A short helix running into a loop poses a mixed chemical problem for a binder. At this site on a NIPSNAP protein from Paraburkholderia, greasy leucine and proline side chains lie among acids and bases, so a partner has to cover hydrocarbon while accommodating the charges beside it. The starting design was a 78-residue minibinder. All structures and binding effects described here were computed, and none was observed in an experiment.

Target sequence: MFYELRTYICTPGRLHAVAERFEHPVLGIFHELGIQTIGFWTTEADSKSELIYLLKWNSEAERAEKMGAFLKDPRWLEAKLSSERDGPIVESFSAKTLTPTTFSALR

Starting binder sequence: SSAELNALGYKLLELFKDGNYEKFMKLLEKGAKKNGVSEKDIEKYKKEAAKYFKKKDKAKMIFLIHKVLEHFEELAKK

In silico complex, binder last:
Amino acid sequence: MFYELRTYICTPGRLHAVAERFEHPVLGIFHELGIQTIGFWTTEADSKSELIYLLKWNSEAERAEKMGAFLKDPRWLEAKLSSERDGPIVESFSAKTLTPTTFSALR
Amino acid sequence: SSAELNALGYKLLELFKDGNYEKFMKLLEKGAKKNGVSEKDIEKYKKEAAKYFKKKDKAKMIFLIHKVLEHFEELAKK
Repeated sequence: MFYELRTYICTPGRLHAVAERFEHPVLGIFHELGIQTIGFWTTEADSKSELIYLLKWNSEAERAEKMGAFLKDPRWLEAKLSSERDGPIVESFSAKTLTPTTFSALR
Repeated sequence: SSAELNALGYKLLELFKDGNYEKFMKLLEKGAKKNGVSEKDIEKYKKEAAKYFKKKDKAKMIFLIHKVLEHFEELAKK
């Protein structure tokens, strides 16, 4: 069991577009696939807009299977095409695998 | 550019959703020729697209559109 912290650095002015795409259809697809979402956050600093979210995985096999299914979902592919018709809305992406400490409330 | 390719893909999808076979095929062929796709591959894409028009298979058409755009991106890199 582990957590994955995913960070999107949004194209300037496109944070709302990224958030809207998560609200519809991404969260619905995550729910259907049984992907455990802990939370979604935004932050703005120094002309950077970021959307950050935390996932919980029971195993690497689960992550590979469910993320693989998500990336091939035609609703996701349509939303990506539609939201990015005028160019990318995400400049860069990073992910960190996290192991909770013994004192974390999320273990 | 990425913006131009995304706009092309979006227009193709909208033409499919409108059932506009003729404009879809013209736009697909024009875009493929502009990006250096071979005549053989253009014919392959058109045959696949025609099948998805007949079946009204939106999911497979979306897959095809993304495959076409990836091919264009690969050719742009050389």

The binder's helix 1 ran along the target from E78 to the loop of R85 through P88, while its helix 4 faced target residues P74, L77, E78 and L81. Each step changed two binder residues in the incumbent, the best design up to that point.

The first step combined A3N and G9F in helix 1. A3 had grazed the target's R85, D86 and G87, and G9 its L81. Predicted affinity fell sharply. The model could not place the variant reliably, so the cause was uncertain, though a phenyl ring may not have fitted where glycine had been.

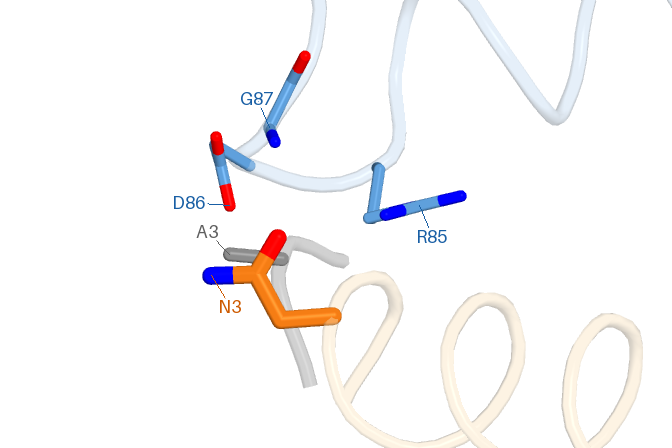
A3N beside target R85, D86 and G87, with the old side chain gray, the new one orange and target residues blue. Each close-up shows one of several predicted models, with close polar atoms joined by dashes; the text counts only contacts that most of the models share.

Next came Y10F and K58R. Y10 had rested against target S82 and R85, and K58 had formed a salt bridge with target E78. Predicted binding was essentially unchanged, and the incumbent stayed. Both replacements kept those interactions, suggesting that the ring and the positive charge mattered more than the hydroxyl or the choice of base.

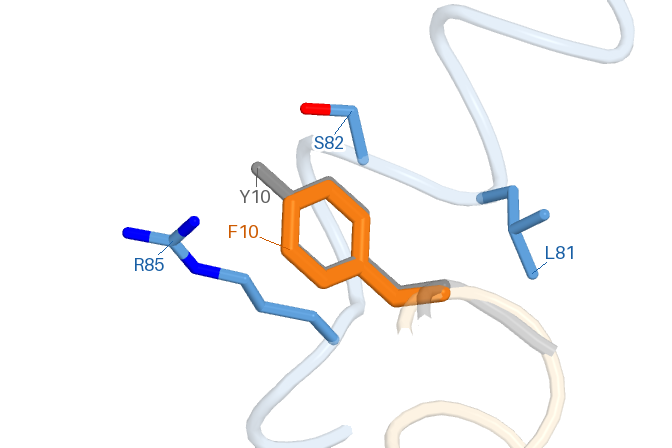
Y10F with target L81, S82 and R85.

K58E reversed the charge of that salt-bridging lysine, while L69M replaced a leucine at the fringe of target L81. This variant was predicted to bind more weakly. E58 now put a negative charge near target E78, a plausible source of repulsion. M69 made no lasting contact, although binder H66 gained one with target K80.

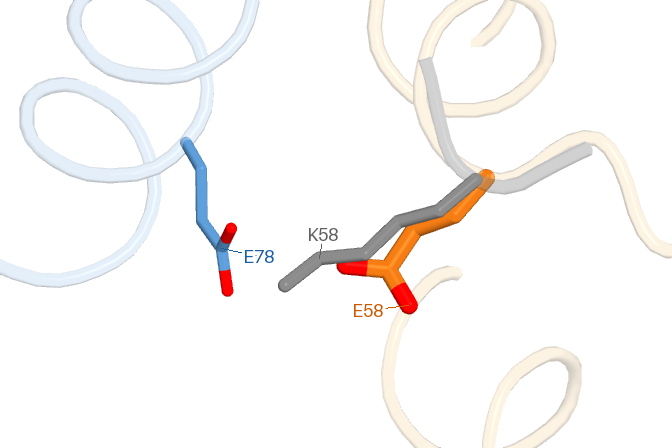
K58E near target E78.

A3G removed the methyl group near the target loop, and I62R replaced an isoleucine lying against target L77 and E78. The pair ranked far worse. No dependable complex emerged, but arginine may have been too long and polar for a place against leucine, and glycine can weaken a helix.

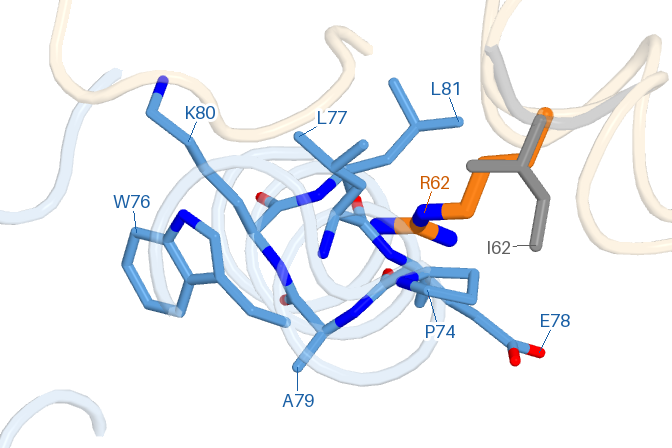
I62R, with the variant laid onto the earlier design's pose, among target residues including P74, L77, E78 and L81.

The same two positions then received A3K and I62V. Predicted affinity rose, and both mutations entered the incumbent. K3 lay against target D86 and G87, V62 touched P74 as well as L77 and E78, and binder H66 reached target K80. Lysine plausibly suited the acidic loop, and the smaller valine may have let helix 4 settle closer, but their contributions could not be separated.

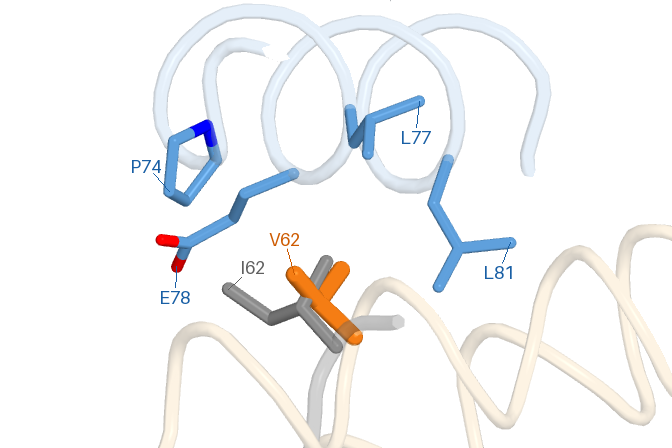
I62V with target P74, L77, E78 and L81.

L13N and A59L followed. L13 had covered target E78 and L81, and A59 had sat against target P74. Predicted binding was much weaker. N13 hydrogen-bonded to E78 and still touched L81, and L59 still met P74, but binder K58 lost its salt bridge. The new hydrogen bond apparently could not make up for that loss, the reduced hydrophobic cover or the added bulk.

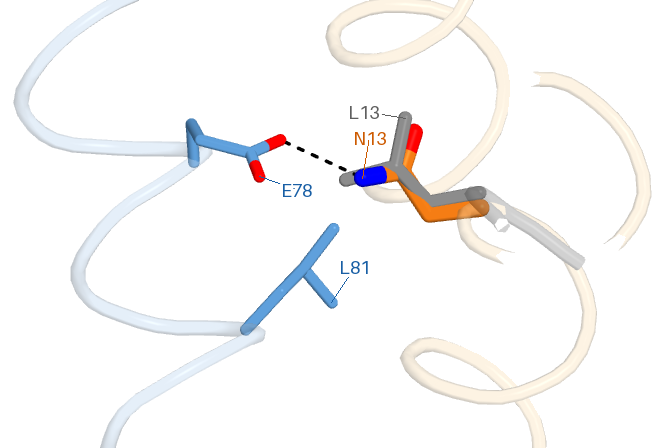
L13N beside target E78 and L81.

The next step paired N6H with V62K. N6 had leaned on target E84 and hydrogen-bonded to its backbone, while V62 had touched P74, L77 and E78. By the model, this design was far less likely to bind. Its position on the target was unresolved. As with arginine earlier, a long charged residue at binder position 62 was a suspect, though the histidine could also have interfered.

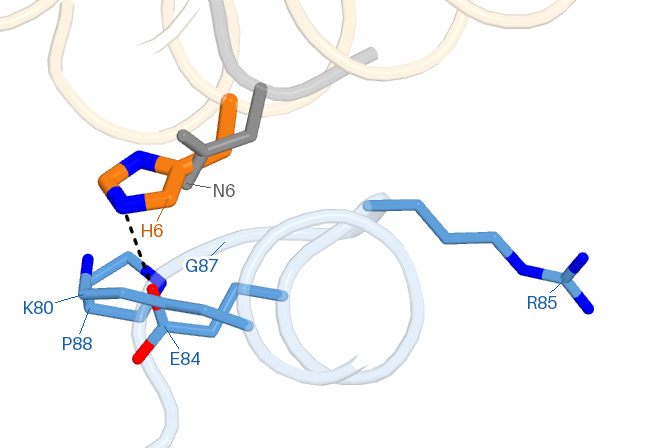
N6H with target K80, E84, R85, G87 and P88.

A7D and L69F altered two peripheral residues, which in the incumbent only brushed target R85 and L81, respectively. Predicted affinity dropped steeply. The new side chains remained peripheral, yet binder L13 lost L81, and H66 lost both K80 and its hydrogen bond to the backbone of L77. The ring may have shifted the helices, or the aspartate may have been unwelcome near target D86.

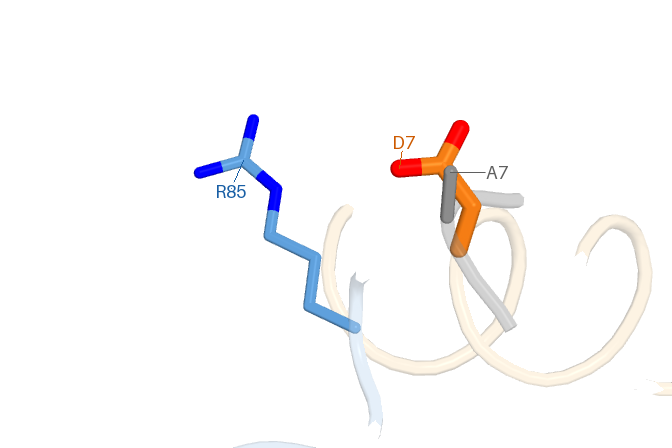
A7D near target R85.

A59L was then tried with I65S, changing the alanine against target P74 and an isoleucine just within reach of L81. The variant ranked far below the incumbent. The model gave no trustworthy arrangement to inspect; crowding at P74 and loss of hydrophobic support within the binder were both possible.

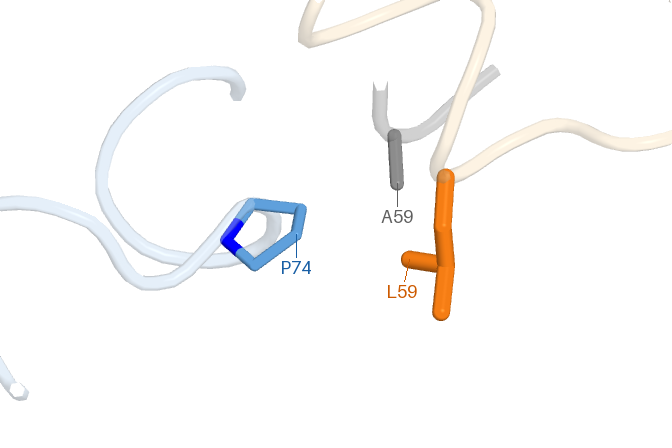
A59L beside target P74.

A59I put a branched side chain at the same contact with P74, and L69E placed an acid at the edge of target L81. Predicted binding again weakened greatly. I59 kept its contact and E69 stayed marginal, but binder H66 lost its backbone hydrogen bond and its contacts with K80 and L81. Either mutation might have displaced helix 4.

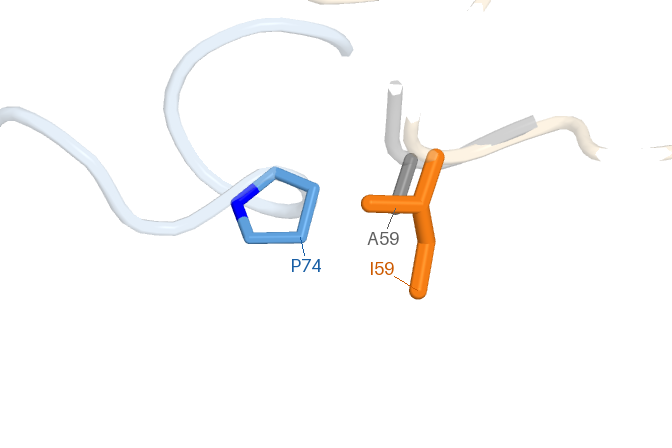
A59I beside target P74.

A59M and H66M introduced methionines at the P74 contact and in place of the histidine that spanned target L77, K80 and L81. This design was predicted to bind far more weakly. M59 still touched P74, but binder V62 no longer did, and M66 retained only L81. Methionine's side chain cannot donate the hydrogen bond that histidine had made to the L77 backbone, a likely cost on top of any crowding at position 59.

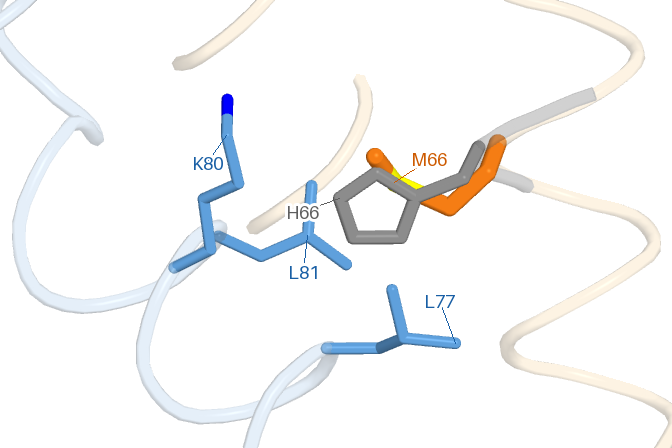
H66M with target L77, K80 and L81.

N6I and L13I replaced the asparagine bonded to the backbone of target E84 and the leucine over E78 and L81. A large fall in predicted affinity followed. I6 touched L81 and E84 without the hydrogen bond, and I13 kept only E78. Binder S2, K3 and F63 also lost their contacts with target P88, D86 and L77, respectively, suggesting that branching close to the backbone had disturbed the overall fit.

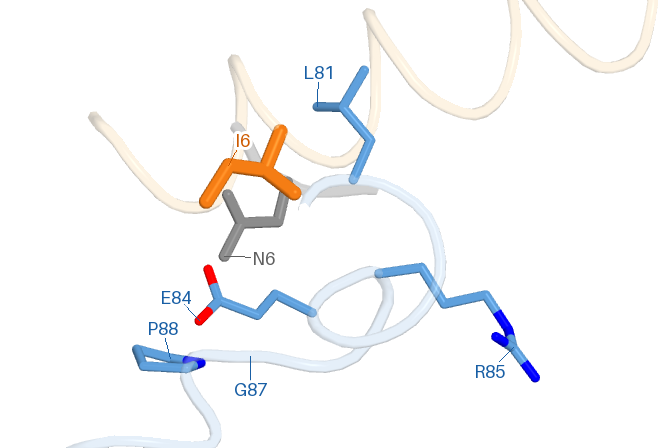
N6I with target L81, E84, R85, G87 and P88.

S2A changed the serine against target P88, and N6S shortened the asparagine at E84. The result was predicted to bind more tightly, and it became the incumbent. A2 kept P88, and S6 nestled against E84 and G87, while binder V62 slipped away from P74. The hydrogen bond to E84 was gone, so it had apparently been dispensable. Small size may have mattered more at position 6, and alanine may have suited the proline ring.

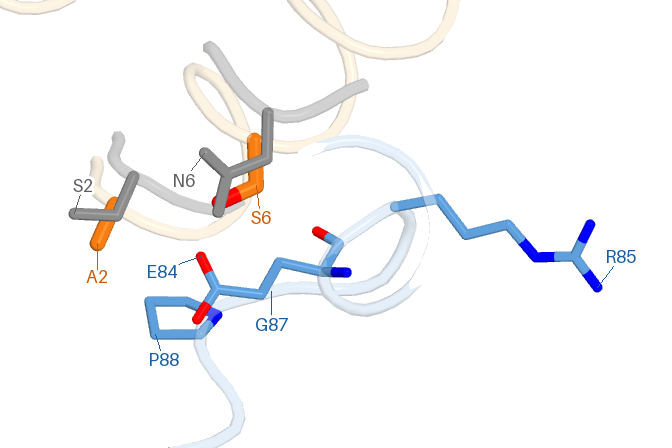
N6S and S2A with target E84, R85, G87 and P88.

F63V shrank a phenylalanine resting on target L77, while H71N changed a residue with no persistent target contact. The variant ranked about level with the incumbent and was not kept. V63 only skimmed L77 and N71 stayed clear of the target, so the large ring seemed to contribute little.

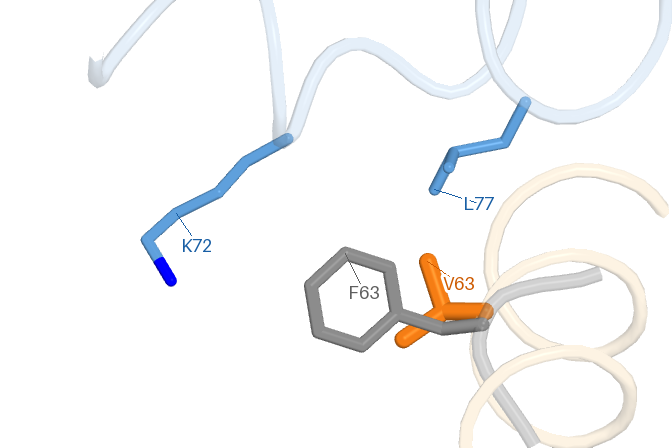
F63V with target K72 and L77.

A7K and F16Y replaced the alanine that brushed target R85 and a phenylalanine lying outside the interface. Predicted binding was stronger, and both were carried forward. K7 reached target D86, Y16 made no regular contact, and binder L13 gave up E78 while keeping L81. A second lysine near the acidic D86 was a plausible explanation, although no salt bridge was modelled and an indirect effect of the tyrosine remained possible.

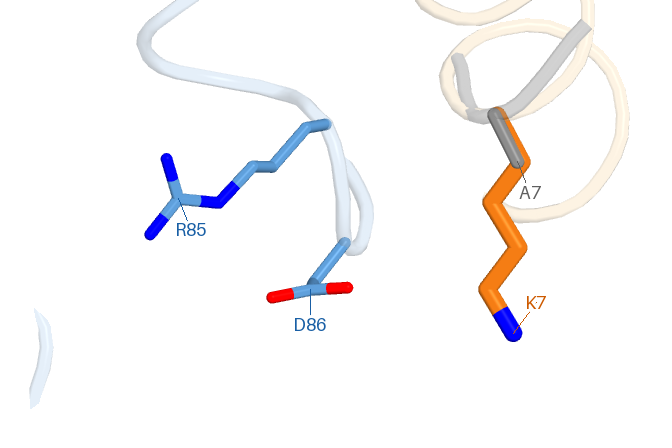
A7K with target R85 and D86.

L13V shortened the leucine on target L81, and L69M again altered the leucine at that residue's edge. The model judged this pair much less likely to bind. V13 scarcely reached E78 or L81, and M69 had no stable contact. Binder F63 gained target K72, but K58 lay less closely against E78, I65 lost L81, and H66 lost its backbone hydrogen bond. Valine was probably too short to cover L81, though methionine may have shared the blame.

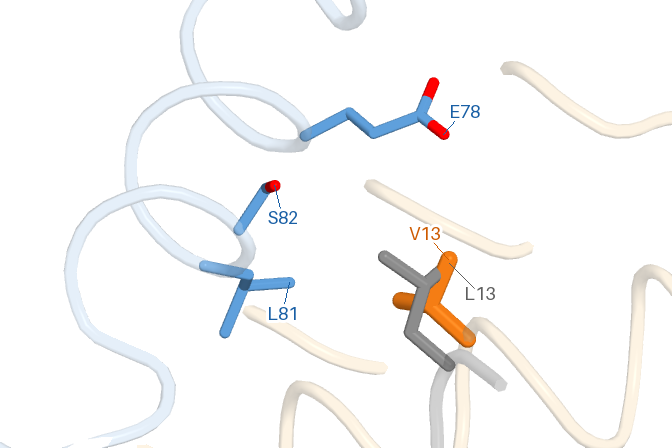
L13V with target E78, L81 and S82.

The best design overall carried S2A, A3K, N6S, A7K, F16Y and I62V. It ranked far better than the starting binder, and its interface was predicted with confidence.

Final binder sequence: SAKELSKLGYKLLELYKDGNYEKFMKLLEKGAKKNGVSEKDIEKYKKEAAKYFKKKDKAKMVFLIHKVLEHFEELAKK

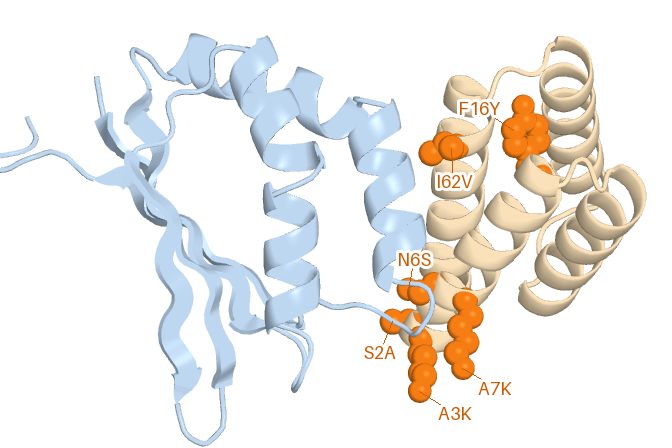
The whole final complex, with the target pale blue, the binder pale orange and side chains that differ from the start shown as orange spheres.

Along the target helix, the predictions favored compact hydrophobic contacts framed by polar ones. Binder L13 and I65 covered target L81, V62 met L77, and A59 sat against P74. H66 joined these surfaces while hydrogen-bonding to the L77 backbone, and positive residues at binder positions 17 and 58 paired with target E78. Toward the loop, the favored pattern was an aromatic ring at binder position 10 against target S82 and R85, small residues at 2 and 6 against P88, E84 and G87, and lysines at 3 and 7 beside D86.

Because mutations came in pairs, the warnings were inferences about single positions. The predictions argued against enlarging A59, replacing L13 or H66, putting a long basic side chain at 62 or a bulky one at 6, and placing acids at 7 or 58. Every variant that changed L69 also ranked worse, so even that marginal contact appeared best left alone.